# Side-chain substitutions in a minibinder against an IrrE N-terminal-like domain-containing protein

The target was an IrrE N-terminal-like domain-containing protein from Paucilactobacillus.

Target sequence: MDDIVIDLCNYAMKHNIGFILTKHLDSSTVAAANTESRTIIVNTNYKDKRQIPLQFAHEIGHIVNGDHSMRALYFTPSRYGIELKANITALNLLAPYYLEDKPDEYVDVDSFMEMFAVPEHLRDAAEQVLYSND

Starting minibinder: MPSSAPLLSVEALFARAAEVERSGRLPESPRLVTFKDGKIVRIEEPDEDEIPMILPGMIKKLRQ

Predicted structure:
């Protein structure tokens, strides 16, 4: 199990968020949250393993942000509404792992997005997260 | 012994989790999830149909 995913599990537990990790889902199945039960499903068989932490952090973001839906909220790179808010929360959770032990001259949004397979629709959000502490 | 577990769906997993929560039983997760100092330090993903899960009712019991 990836150390970042384990850290996200501990973060989720701290916030009373349940999770299910499985490789027995189709390789195209994205993570999903049930906001009523506060439970997240993470597909560890997902086709791009780099994106698993982003998908998990996104679903954590829905629950931490107080989002509510009667239907499961699937990971999406939307830059609107509650999905954007969840994606910003997710990127903020992941940024420390990208920045850890990285010299400042090697920090850029392209390498951050490559590390977690951040979709292009979220470039502006990723820049905001990485560069907003000036 | 390796076993070929069938692919699941997200809906089936949420249904299974609801059943586990309603039963009040602790799942076999202690074998799949290792704790140290109140934190998860390892999660096993076997080829069997066992699935590591930590559910909200379990979190409440762990915090007692």
């Amino acid at each position: 199990m990836d150390d970042i995913v384990i850290d996200l599990c501990n973060y989720a537990m701290k916030h009373n968020i349940g999770f299910i990790l499985t490789k027995h889902l189709d390789s195209s199945t994205v993570a999903a949250a049930n906001t009523e039960s506060r439970t997240i499903i993470v597909n560890t068989n997902y086709k791009d393993k780099r994106q698993i932490p982003l998908q998990f952090a996104h679903e954590i973001g829905h629950i931490v942000n107080g989002d509510h839906s009667m239907r499961a909220l699937y990971f999406t790179p939307s830059r609107y509404g509650i999905e954007l808010k969840a994606n910003i929360t997710a990127l903020n959770l992941l940024a420390p792992y990208y920045l850890e032990d990285k010299p400042d001259e090697y920090v850029d949004v392209d390498s951050f997005m490559e590390m977690f397979a951040v979709p292009e629709h979220l470039r502006d959000a990723a820049e905001q997260v990485l560069y907003s502490n000036d | 012994m390796p076993s070929s577990a069938p692919l699941l769906s997200v809906e089936a997993l949420f249904a299974r989790a609801a059943e586990v929560e309603r039963s009040g039983r602790l799942p076999e997760s202690p074998r799949l999830v290792t704790f140290k100092d109140g934190k998860i330090v390892r999660i096993e993903e076997p080829d069997e149909d066992e699935i590591p899960m930590i559910l909200p009712g379990m979190i409440k019991k762990l915090r007692q």

All structures and outcomes reported here were computed from a structural model and, although plausible, have not been verified by experiment.

## Trial 1: p.Leu55Pro

The substitution p.Leu55Pro ranked lower than the starting design, which remained the baseline. In a binder loop, Leu55 had grazed target Gly18, Ile20 and Thr39, whereas proline only brushed Gly18. Proline has less reach and restricts the backbone, either of which may have been unfavorable beside the binder strand that paired with the target.

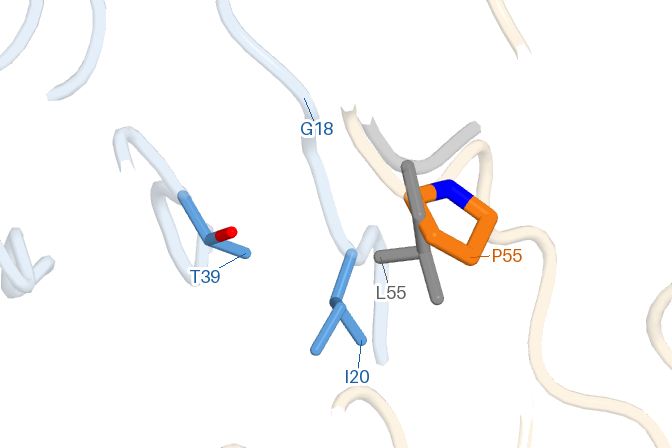
The site of p.Leu55Pro, with the old side chain in gray, the new one in orange, and target Gly18, Ile20 and Thr39 in blue. The close-ups each come from a single predicted structure, whose polar contacts are dashed; the text goes by what most predictions agree on, which may be fewer bonds.

## Trial 2: p.Ser9Thr/p.Pro52Leu

With p.Ser9Thr/p.Pro52Leu, the design outperformed the baseline in silico, and both substitutions were carried forward. Binder Thr9, like serine, made only glancing contact with target Leu25. In the binder's third strand, Leu52 kept proline's packing and backbone hydrogen bond with target Leu21 and also reached Phe19. Meanwhile, binder Ile40 lost target Phe19, and binder Ile43 lost target Cys9 and Leu21. Leucine plausibly covered the hydrophobic target strand better, although its effect was not isolated.

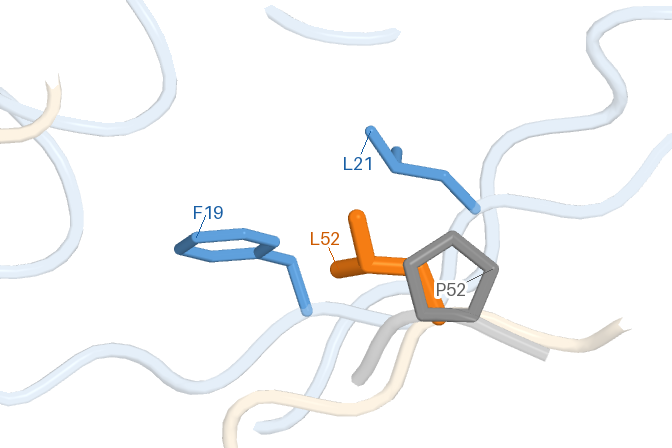
The p.Pro52Leu substitution with target Phe19 and Leu21.

## Trial 3: p.Leu13Lys/p.Ile40Lys

The pair p.Leu13Lys/p.Ile40Lys ranked far lower and was discarded. In the binder's first helix, Leu13 had rested against target Leu25 and Ile41; lysine kept Leu25 but exchanged Ile41 for Thr22 and His24. In the second strand, Lys40 retained neither isoleucine's packing against target Ile6 and Met13 nor its backbone hydrogen bond to Asn10. Binder Leu7 also lost packing, and Leu8 its backbone bond to target His24. Charged side chains probably suited these hydrophobic sites poorly, but their separate costs were unknown.

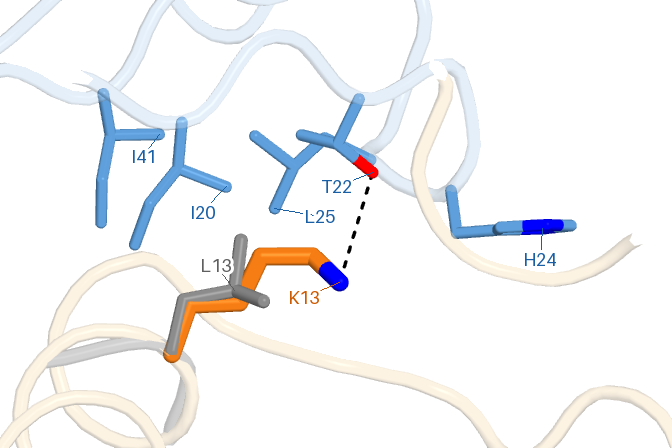
The p.Leu13Lys substitution with target Ile20, Thr22, His24, Leu25 and Ile41.

## Trial 4: p.Glu48Asp

Introducing p.Glu48Asp left the ranking essentially unchanged, and the baseline stood. Binder loop residue Glu48 had made a backbone hydrogen bond to target His24, while the shorter aspartate lay against target Lys23 and formed a salt bridge with it. One polar interaction may simply have compensated for the other.

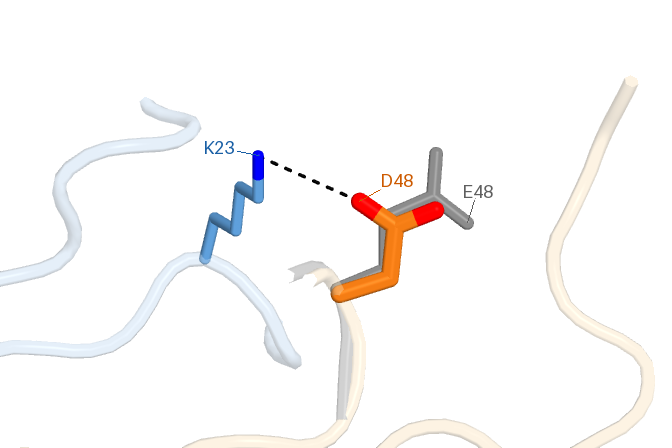
The p.Glu48Asp substitution beside target Lys23.

## Trial 5: p.Lys60Glu

The charge reversal p.Lys60Glu ranked about level with the baseline and was not retained. Neither residue engaged the target consistently from the binder's third helix, which probably explained the tolerance. Elsewhere, binder Val10 and Pro56 gained packing on target Ala32 and Arg38, respectively, while binder Arg63 lost its hydrogen bond to target Asn16.

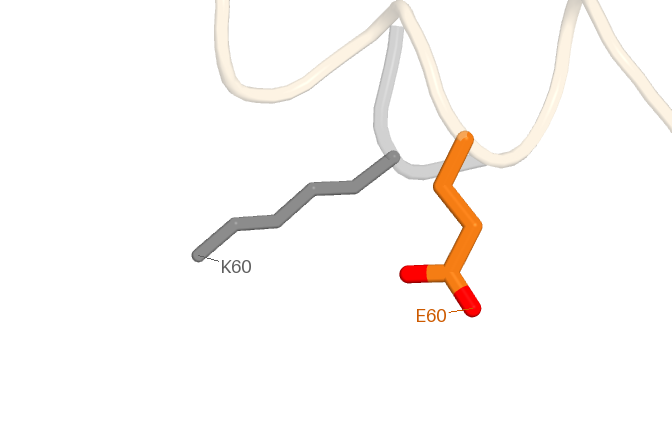
The p.Lys60Glu substitution, with no target residue near enough to be drawn.

## Trial 6: p.Ile51Asn/p.Ile59Phe

Combining p.Ile51Asn/p.Ile59Phe gave a design that underperformed in silico and was set aside. Binder Asn51 stayed against target Thr22, as isoleucine had, and added a hydrogen bond to it. In the third helix, Phe59 extended isoleucine's contact with target Met13 to Asn16 and Ile17, while binder Arg63 lost its bond to Asn16. The broader contacts did not explain the decline, and neither substitution could be singled out.

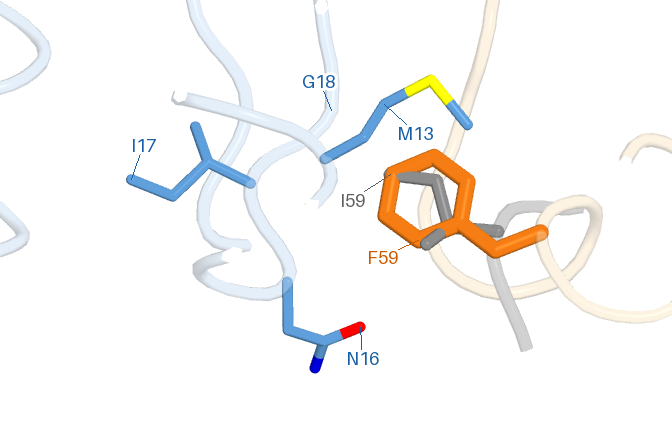
The p.Ile59Phe substitution with target Met13, Asn16, Ile17 and Gly18.

## Trial 7: p.Lys36Arg

For p.Lys36Arg, the ranking was about the same, so lysine was kept. This position in the binder's first strand had no persistent target contact with either residue. The exchange also preserved the positive charge, presumably leaving little for the target to sense.

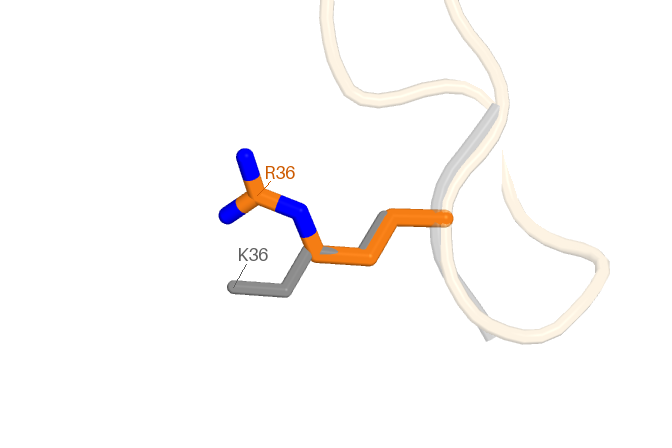
The p.Lys36Arg substitution, with no target residue in drawing range.

## Trial 8: p.Ser3Gly/p.Ile54Gln

The design bearing p.Ser3Gly/p.Ile54Gln roughly matched the baseline and did not replace it. Binder position 3 had no stable contact with the target before or after. In the third strand, Gln54 preserved isoleucine's packing and backbone hydrogen bond with target Phe19 and also touched Met13. Strand pairing uses main-chain atoms, which may be why a polar side chain was tolerated.

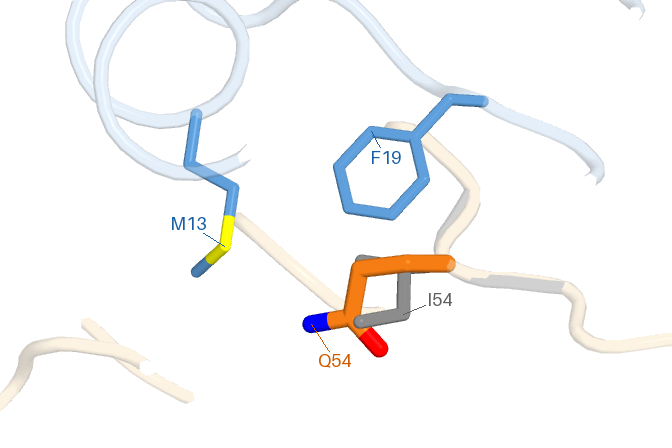
The p.Ile54Gln substitution with target Met13 and Phe19.

## Trial 9: p.Leu13Val

The substitution p.Leu13Val made no appreciable difference to the ranking and was not adopted. Binder Val13 still met target Ile41 but contacted Ile20 in place of Leu25, and binder Ile43 regained target Cys9 and Leu21. A smaller aliphatic residue thus seemed sufficient for this nonpolar patch.

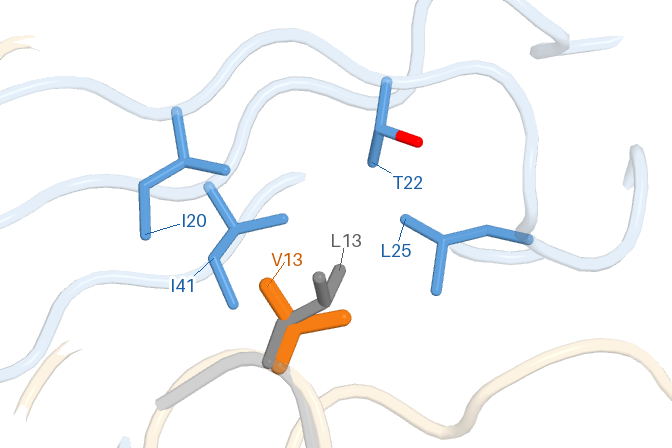
The p.Leu13Val substitution among target Ile20, Thr22, Leu25 and Ile41.

## Trial 10: p.Leu8Phe/p.Ile43Asn

With p.Leu8Phe/p.Ile43Asn, the design ranked lower, leaving the baseline in place. Binder Phe8 reproduced leucine's packing and backbone bond with target His24. In the second strand, however, Asn43 gave up isoleucine's packing against target Met1 and Ile6 and its backbone bond to Met1. That loss was the likelier cause, though not an isolated one, and it came despite a new salt bridge from binder Arg42 to target Asp3.

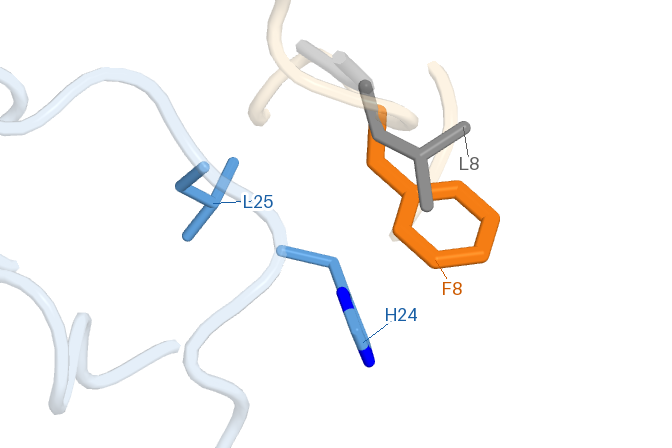
The p.Leu8Phe substitution with target His24 and Leu25.

## Trial 11: p.Pro30Ala

The p.Pro30Ala variant ranked higher and became the baseline. Neither proline nor alanine made lasting contact with the target from the binder's second helix. Elsewhere, binder Ile43, Pro56 and Ile59 gained packing on target Cys9, Arg38 and Ile17, respectively, while binder Arg63 lost its bond to target Asn16. Alanine favors helices and may have helped the fold present these residues, but no direct contact accounted for the gain.

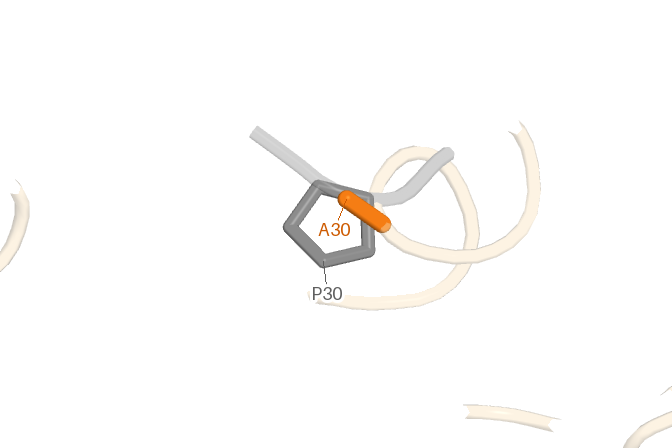
The p.Pro30Ala substitution, with no target residue close enough to appear.

## Trial 12: p.Glu45Lys

The charge reversal p.Glu45Lys underperformed in silico and was dropped. Binder loop residue Glu45 had leaned on target Met1, which lysine only skimmed. Binder Ile43 also lost its backbone bond to Met1 and its packing on target Cys9, and binder Glu50 lost its backbone bond to target Thr22. Repulsion from nearby target Lys23 may have unsettled this segment.

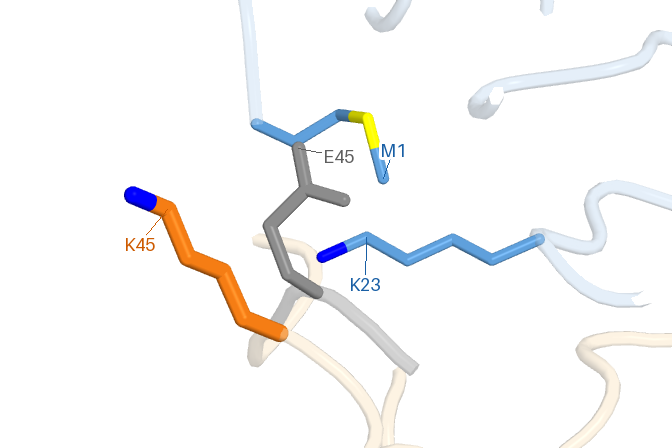
The p.Glu45Lys substitution with target Met1 and Lys23.

## Trial 13: p.Ala5Val/p.Glu50Gln

The pair p.Ala5Val/p.Glu50Gln performed on a par with the baseline in silico and was not carried forward. Binder Val5 settled against target His24, which alanine had scarcely reached, and binder Gln50 kept glutamate's backbone hydrogen bond to target Thr22. That loop interaction apparently did not require a negative charge.

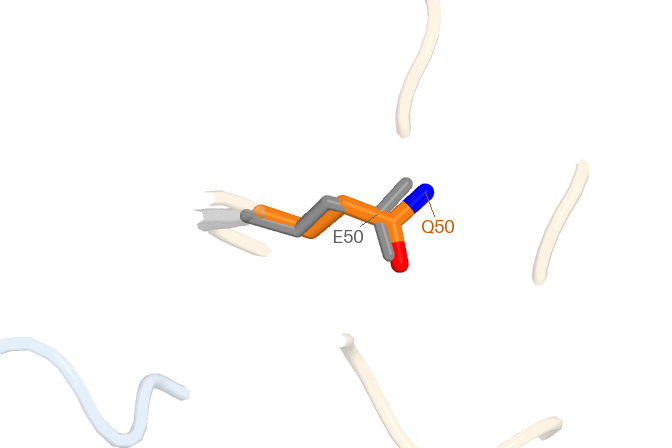
The p.Glu50Gln substitution, with no target residue near enough to be shown.

## Trial 14: p.Leu8Ala

After p.Leu8Ala, the ranking held steady and the baseline was kept. Binder Ala8 lost leucine's packing against target His24 but maintained the backbone hydrogen bond to it. Since phenylalanine had also preserved that bond, this loop position appeared to contribute chiefly through its main chain.

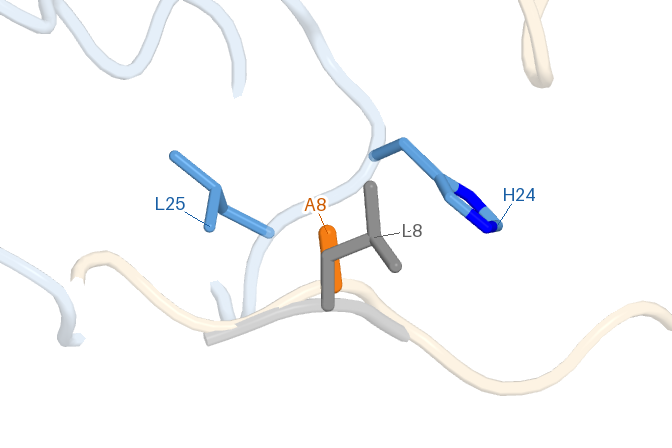
The p.Leu8Ala substitution beside target His24 and Leu25.

## Trial 15: p.Phe35Trp/p.Leu62Met

The combination p.Phe35Trp/p.Leu62Met was about neutral in silico and was not retained. In the binder's first strand, Trp35 covered target Met13 as phenylalanine had, while binder Met62, like leucine, only brushed it. Binder Arg63 gained hydrogen bonds to the backbone of target Met13 and Lys14, but packing on target Cys9, Phe19 and Arg38 was reduced. These changes may have offset one another.

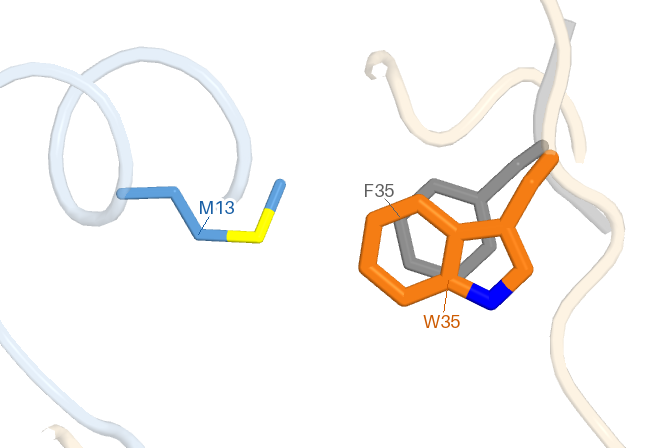
The p.Phe35Trp substitution with target Met13.

## Trial 16: p.Val10His/p.Ile43Trp

The design carrying p.Val10His/p.Ile43Trp ranked lower and was discarded. In the binder's first helix, His10 kept valine's contacts with target Ala32 and Tyr74, added Thr29 and Ile41, and hydrogen-bonded to the Val30 backbone. Binder Trp43 kept target Ile6 and Cys9 and reached Val5 and Leu21, but lost isoleucine's packing and backbone bond with Met1. Binder Glu45 lost Met1 as well. Added bulk may have displaced the target's N-terminus, although either substitution could have been responsible.

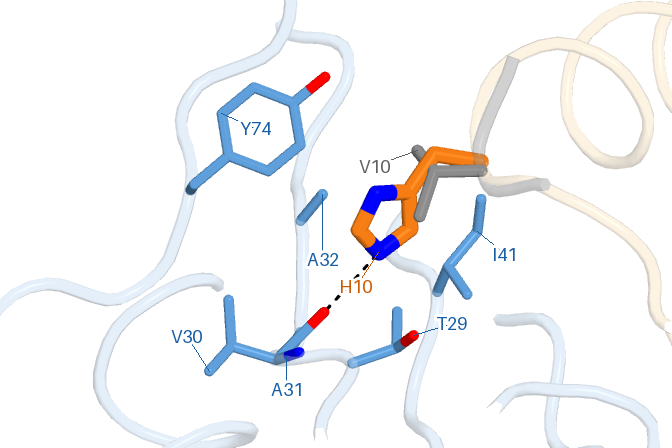
The p.Val10His substitution with target Thr29, Val30, Ala31, Ala32, Ile41 and Tyr74.

## The resulting design: p.Ser9Thr/p.Pro30Ala/p.Pro52Leu

The best design carried p.Ser9Thr/p.Pro30Ala/p.Pro52Leu. It ranked far higher than the starting design, and its interface was predicted with confidence.

Final minibinder: MPSSAPLLTVEALFARAAEVERSGRLPESARLVTFKDGKIVRIEEPDEDEILMILPGMIKKLRQ

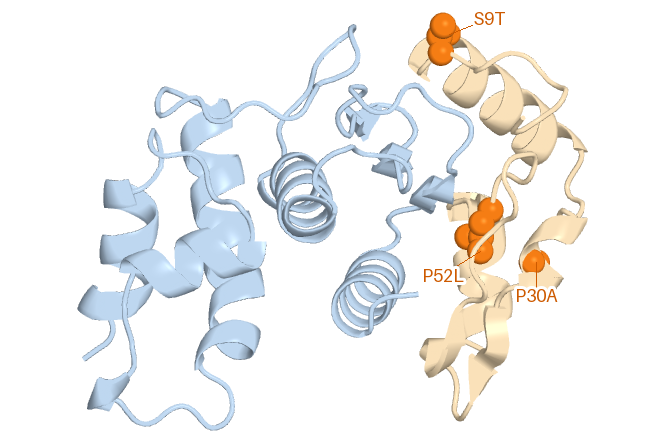
The final complex, with the target in pale blue, the binder in pale orange and side chains that differ from the start as orange spheres.

The predictions favored backbone pairing surrounded by hydrophobic packing. Binder positions 52 and 54 paired with target Leu21 and Phe19, and Leu52, introduced alongside Thr9, covered both. Binder Val10, Leu13 and Phe14 covered the surface around target Ala32, Ile41 and Tyr74, with leucine or valine serving at position 13. An aromatic residue at binder position 35 and isoleucines at 40, 43 and 59 met the target helix bearing Ile6, Cys9 and Met13. Away from the interface, alanine was preferred to proline at binder position 30.

Binder positions 8, 50 and 54 tolerated other side chains while their backbone bonds persisted. The predictions disfavored proline at 55 and lysine at 45. On the less certain evidence of paired substitutions, they also argued against lysine at 13 and 40, asparagine or tryptophan at 43, histidine at 10, and Asn51 together with Phe59. Additional contacts did not in themselves raise the ranking, and the variants that lost the backbone bond to target Met1 all ranked lower.